Student: An arginine stands out at the end of a target strand, just before a loop. The target is the mitochondrial single-stranded DNA-binding protein of Bemisia tabaci: MFSQTVYNLISKGRPCFRNQFVRSFCSPVGSNVEKSINEVRLLGRVGAEPEKRGSEEHPVVTFQLATDTSYRNSAGEITQKTEWHRIAVFRPKLRDTVYDYLQKGKRVYVAGRISYGSMTTESGSTVNLCSIIADDIIFLHS

The binder is a nanobody that starts as: QVQLQESGGGLVQAGGSLRLSCAASGSKYGFDYMGWYRQAPGKQREFVAISLDTGTRYAGSVKGRFTISRDNAKNTVYLQMNSLEPEDTAVYYCNVGFFNYHYWGQGTQVTVSA

Predicted structure:
């Protein structure tokens, strides 16, 4: 019984555990880490050739992915909005495949998670860099 | 390993100019940002300028006088400092990075005499 600890102590239900080290699947009393979900799925077109970033210890390949939305504006006109997403690929085999084969204009499906990097600039100001870290990419026919 | 080498510091009279350089070695890959921070004696390190893919930004105290630029082929960032004032006296640090990885140089001294 995983009961009361989950609610305020540890009361009922099947044994379950909040990941105390983010590497364990379930933890008993004393853990404050709640489960969360960070999932993104995108289907779009590549905007430019992939680039290598990072270091030899931490190589990454990045590219921009365009997604489009159509909507009717207040004047009744069909308007299209394109949004660009920065995709980062760290997994070695996928990273190398993307760098070697992915080209501008190709259509891909990306499954991953959102990641933010930040820099403190002037007093109290922060620059945030949003990226989608890819877990998987499916290459589609153009 | 990424290593940063700053150069171009020194002593200059007020109103003068200096150009700082910071070359990154140990990676032939690009960085998401390259920038400059400074620390005067007894003060906290403060932002000066940064070059991002989306453009450049400057601290208000240096805007119009300092210009950041970068040469991606050389993995080098520059800081052109014009109209220097005694208040610009500090150790200037190069900072580069990508995602969670941030690298700092050892710093170069800039001293502006009245």

How do they meet?

Tutor: All structures and outcomes here are computational predictions, not measured in any experiment. Numbering runs sequentially along each chain, without an antibody scheme, making your arginine target R53. Binder D32 and D53 form salt bridges with it. The binder's CDR1 lies along target K52 to S55, while in CDR3, F98 and Y101 meet target H58, and F99 rests on target V60, R86, A88, F90 and S131.

Student: What happens with the binder swaps S27H, D32G and F99E?

Tutor: They are expected to reduce affinity sharply, and no reliable pose emerges. D32G removes salt bridges to target R53 and R86, and F99E puts a charge where a ring covered a largely nonpolar patch. Either could hurt, as could replacing S27, which hydrogen-bonds to target G54. The start remains the parent sequence.

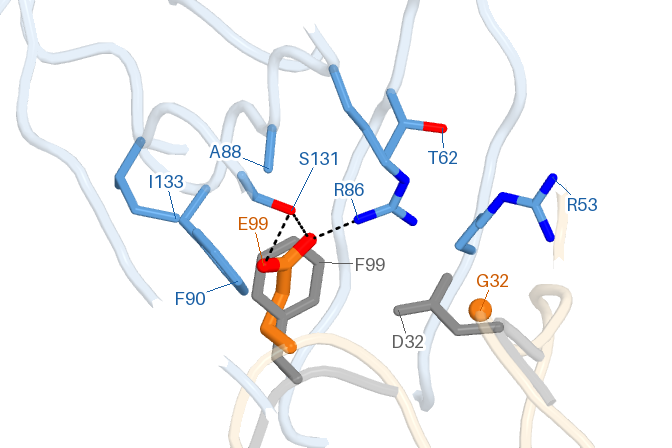
Binder F99E and D32G near target R53, R86 and F90, with old side chains gray, new ones orange and target residues blue. In every panel, a dashed line is a polar contact in that particular model; the text follows the consensus of the predictions, so the two can differ.

Student: And Y29F with F98M?

Tutor: Predicted affinity falls. Binder F29 keeps the tyrosine's contacts and adds target P59, but M98 retains only target G54 and H58, losing S55. A flexible chain may cover this loop less well than a ring, although binder Y103 picks up a hydrogen bond to target S55.

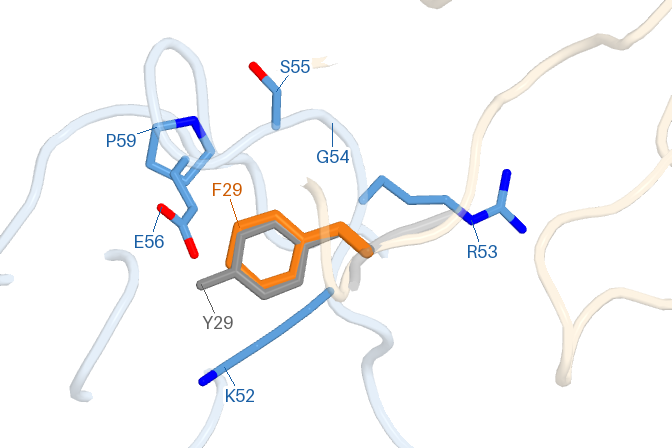
Binder Y29F beside target K52 to E56 and P59.

Student: What about adding acids, with G30D, D53E and Y103D?

Tutor: This round is also expected to reduce affinity. Binder D30 keeps its backbone bond to target G54, and D103 has no lasting contact. The longer E53 still pairs with target R53 but approaches target E51, suggesting repulsion. Binder F99 also trades target V60 and R86 for I133.

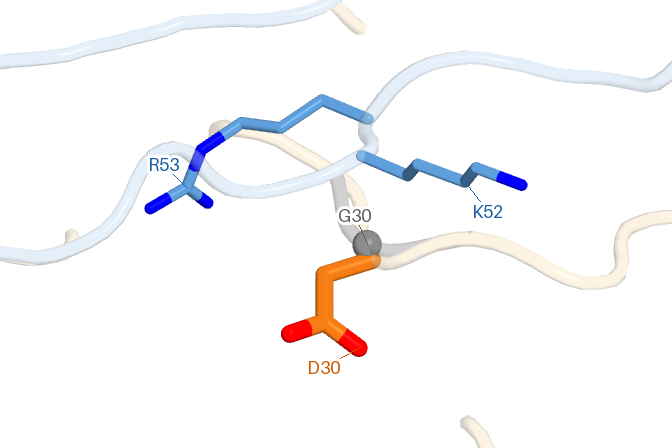
Binder G30D beside target K52 and R53.

Student: How do F98W and Y101F fare?

Tutor: A large loss of affinity is predicted. Both original rings touch target H58, and Y101 hydrogen-bonds to it, which a phenylalanine side chain cannot do. With no dependable pose, though, neither swap can be singled out.

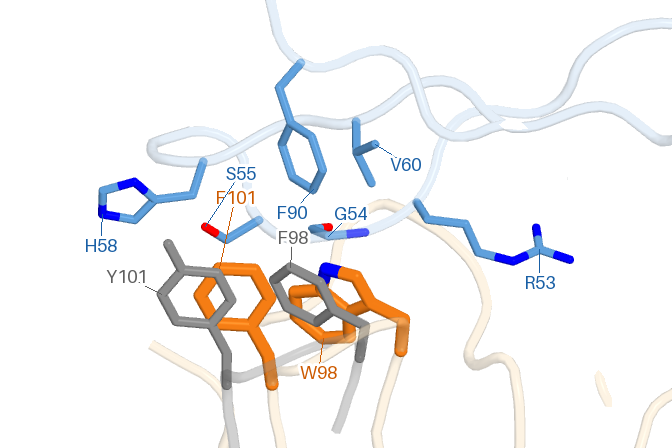
Binder F98W and Y101F near target G54, S55 and H58.

Student: And Y58E with N95S?

Tutor: Affinity is expected to stay about level, so the parent sequence stands. Binder Y58 only grazes target E122, and binder N95, S95 and E58 make no persistent contact. Binder Y101 loses its hydrogen bond to target H58, hinting that this bond is dispensable.

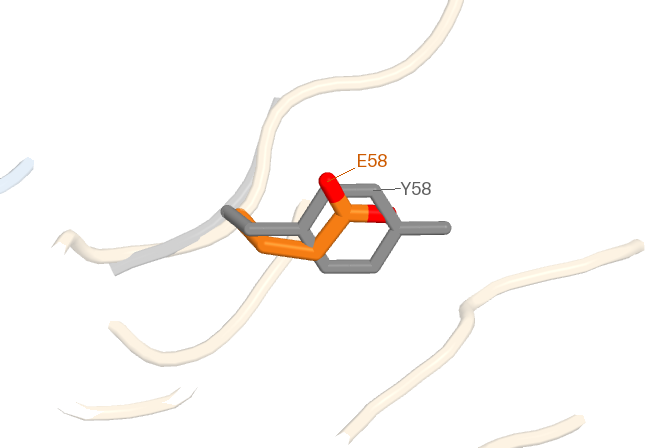
Binder Y58E, with no target residue near enough to draw.

Student: What do R57Y and A59R do in CDR2?

Tutor: They lower predicted affinity. Both positions go from glancing contact to closer packing: binder Y57 against target V127, and R59 against target E122, with a salt bridge. Binder F47 loses its own contact with that glutamate, but the contacts don't readily explain the decline.

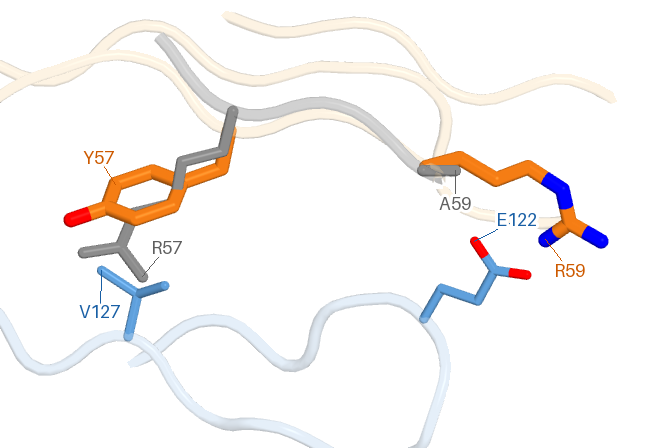
Binder A59R and R57Y beside target E122 and V127.

Student: Then G30S with D32L?

Tutor: This pair is expected to enhance affinity and joins the parent sequence. Binder S30 keeps the backbone bond to target G54 and adds hydrogen bonds to target R53 and the K52 backbone. L32 replaces salt bridges with packing against target R53 and R86, plausibly along their carbon stems. The backbone of binder F31 now bonds to target R53, while binder D53 switches from that arginine to target R86 and Q64. The richer network may explain the gain, but neither swap is tested alone.

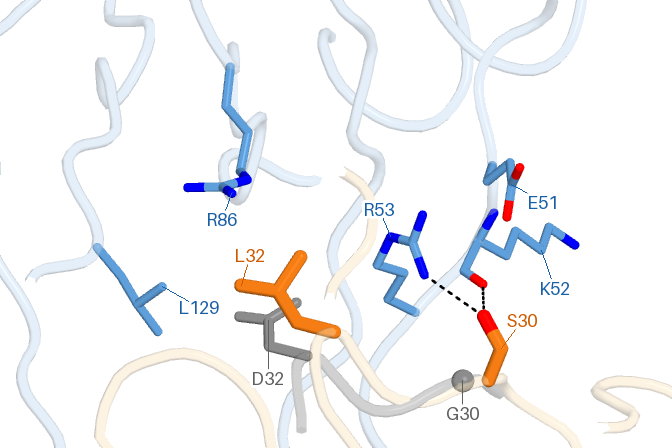
Binder G30S and D32L near target K52, R53 and R86.

Student: From there, what about F31E and Y103T?

Tutor: Expected affinity drops steeply, and the pose becomes uncertain. Binder F31 bonds to target R53 through its backbone, and Y103 merely brushes target S55, so direct contacts explain little. Perhaps the rings support the binder's own loops.

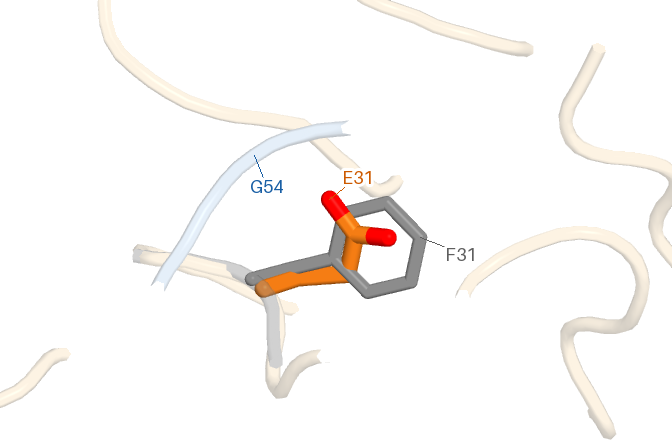
Binder F31E near target G54, with the variant laid onto the earlier pose.

Student: And Y29H with Y33M?

Tutor: These swaps are expected to reduce affinity. Binder M33 keeps target M119 and adds L129, but the smaller H29 misses target P59, which Y29 reaches in this parent sequence. Binder F99 also loses target T62. The lost packing may outweigh the new.

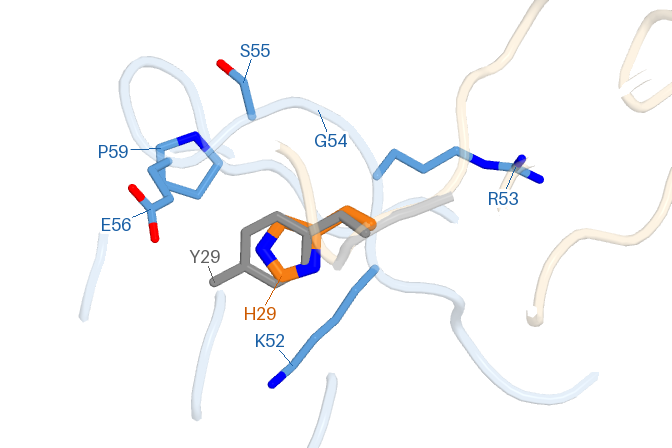
Binder Y29H beside target K52 to E56 and P59.

Student: What comes of F98K and Y101T?

Tutor: Much weaker binding is predicted, without a trustworthy pose. Both binder rings that lie against target H58 are gone. A flexible, charged lysine and a short threonine probably cannot replace those broad surfaces.

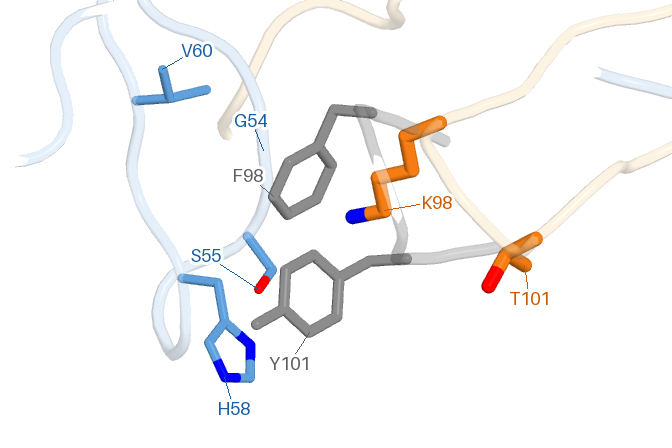
Binder F98K and Y101T near target G54, S55, H58 and V60.

Student: How about S30V and F31T?

Tutor: They are expected to reduce affinity greatly. Binder V30 keeps the backbone bond to target G54 but, lacking a hydroxyl, loses serine's bonds to target K52 and R53. T31 loses the backbone bond to that arginine, and binder L32 stops packing against it. The network around target R53 seems to unravel.

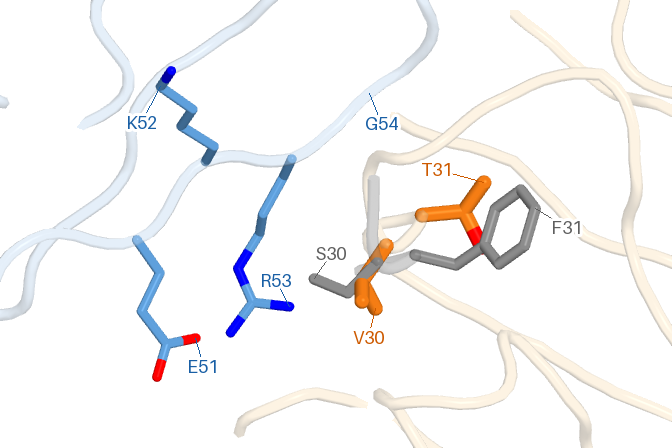
Binder S30V and F31T beside target E51 to G54.

Student: Y29F and F98W have each appeared before. What happens when they come together?

Tutor: Together they are expected to enhance affinity, and both carry forward. Binder F29 gives up target P59 but gains a backbone hydrogen bond with target G54. W98 still covers target G54 and S55 and adds a bond to the H58 backbone, plausibly through the indole NH that phenylalanine lacks. Binder K28 also gains a salt bridge to target E56. Their earlier rounds had different partner swaps and another parent sequence, so a losing combination need not condemn each member.

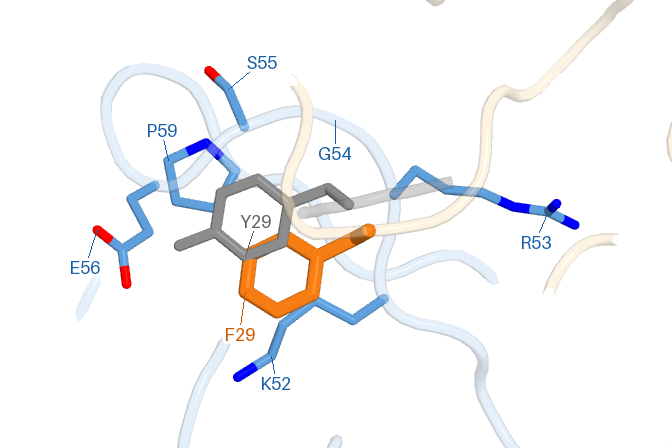
Binder Y29F near target K52 to E56 and P59, with the old binder laid onto the new pose.

Student: What about I50V, N95G and Y101I?

Tutor: Predicted affinity plunges, and no pose is convincing. The swaps shorten binder I50, which touches target M119, and remove the ring beside target H58. Position 95 has no steady contact, but glycine there might loosen CDR3. Their shares cannot be separated.

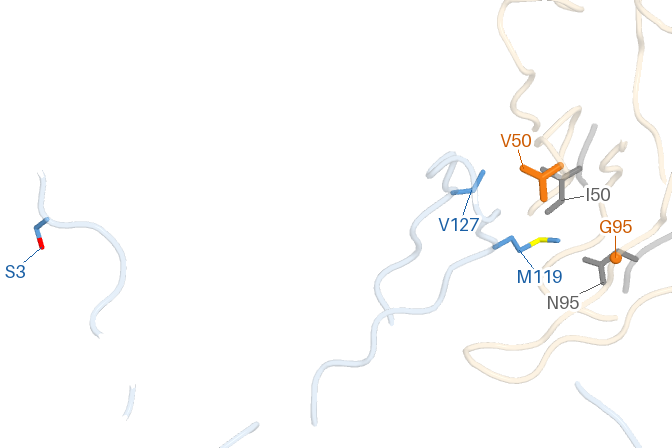
Binder I50V and N95G with target S3, M119 and V127.

Student: And S30N with T54G?

Tutor: Again a severe reduction in affinity is expected, with the pose unresolved. Asparagine may be too bulky to reproduce the bonds from binder S30 to target K52 and R53. Binder T54 only skims target Q64 and R86, though glycine could unsettle the neighbouring binder D53.

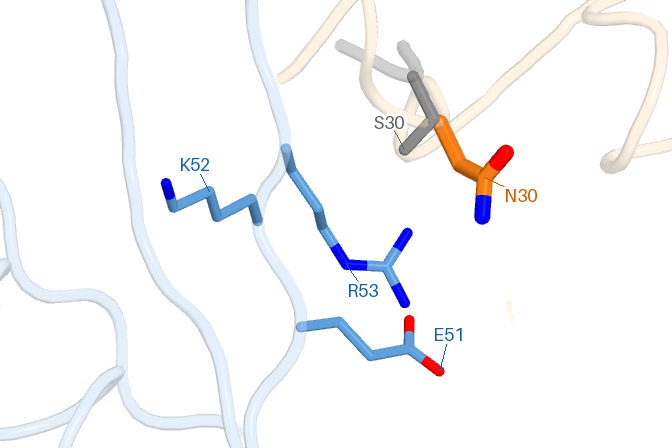
Binder S30N beside target E51, K52 and R53.

Student: What do K28I, Y101H and H102K give?

Tutor: They are expected to enhance affinity, giving a new parent sequence. Binder I28 exchanges the salt bridge to target E56 for packing on target G54 and S55. H101 stays against target H58 without tyrosine's hydrogen bond, and K102 bonds to the backbone of target S118, where H102 had no stable contact. Binder F29 adds target E56 and binder F99 regains target S131, while binder S27 loses its bond to target G54. Added packing and lysine's reach may both contribute.

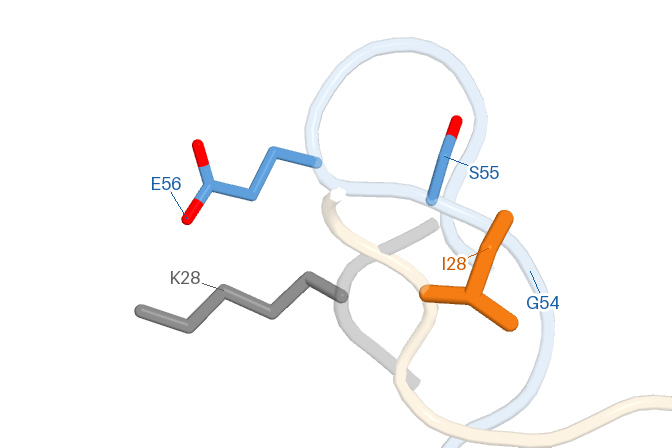
Binder K28I beside target G54, S55 and E56.

Student: And F29W with L52V?

Tutor: Little change in affinity is predicted, and neither swap is kept. The pose shifts: binder W29 gains target P59 but loses target R53, and the shorter V52 nearly lets go of target L129. Binder I28 and W98 both leave target S55. Why these losses cost so little is unclear.

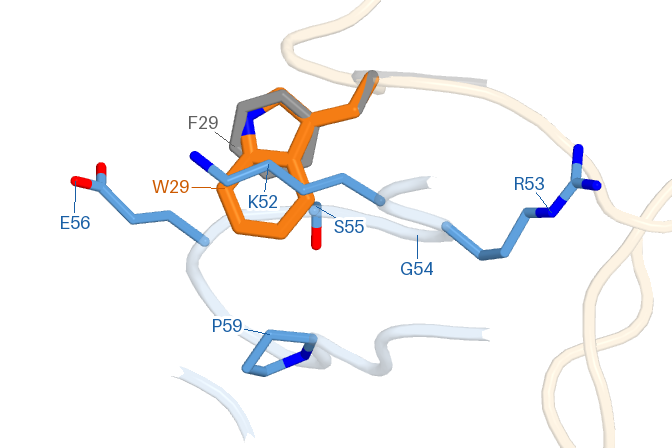
Binder F29W near target K52 to E56 and P59, with the old binder laid onto the new pose.

Student: How do S27L, W98N and F99L fare?

Tutor: They are expected to reduce affinity heavily. Binder L27 gains packing and a backbone bond with target E56, but N98 leaves target G54, S55 and H58 for R53 and V60. L99 keeps target F90 and S131 while losing V60, T62 and A88. Shrinking both CDR3 aromatics probably costs more than the new contacts return.

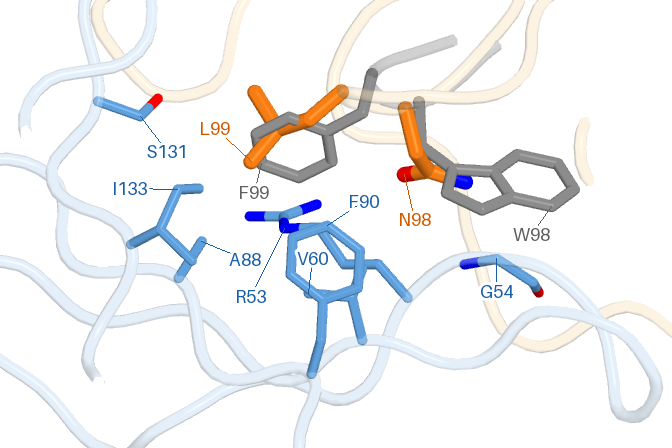
Binder F99L and W98N near target R53, V60, A88 and F90.

Student: Which design comes out best overall?

Tutor: The one carrying K28I, Y29F, G30S, D32L, F98W, Y101H and H102K. Its modelled interface is confident, and its predicted affinity is far above the start's: QVQLQESGGGLVQAGGSLRLSCAASGSIFSFLYMGWYRQAPGKQREFVAISLDTGTRYAGSVKGRFTISRDNAKNTVYLQMNSLEPEDTAVYYCNVGWFNHKYWGQGTQVTVSA

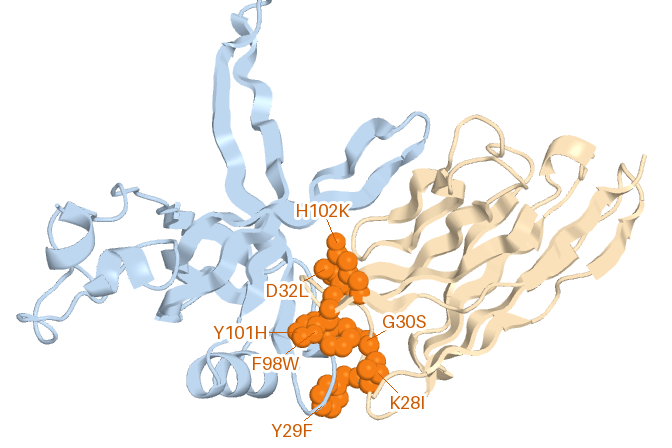
The final complex, with the target pale blue, the binder pale orange and side chains that differ from the start as orange spheres.

Student: So what does this target want from a binder?

Tutor: The predictions favor a CDR1 that follows target K52 to E56, with a small hydrogen-bonding serine at binder position 30, aromatics at 29 and 31, and aliphatic side chains at 28 and 32. In CDR3 they favor tryptophan at 98 and a ring such as histidine at 101 around target H58, phenylalanine at 99 over target V60, A88 and F90, and lysine at 102 reaching target S118. Binder D53 pairs with target R86, while binder Y33 and I50 cover target M119.

Because the swaps come in groups, each preference is an inference. Still, the predictions argue against replacing the contacting CDR3 rings with small or charged residues, disturbing binder S30 and F31, or bringing an acid near target E51. An extra salt bridge is no guarantee of a predicted gain, and giving one up can be worthwhile when packing and backbone hydrogen bonds take its place.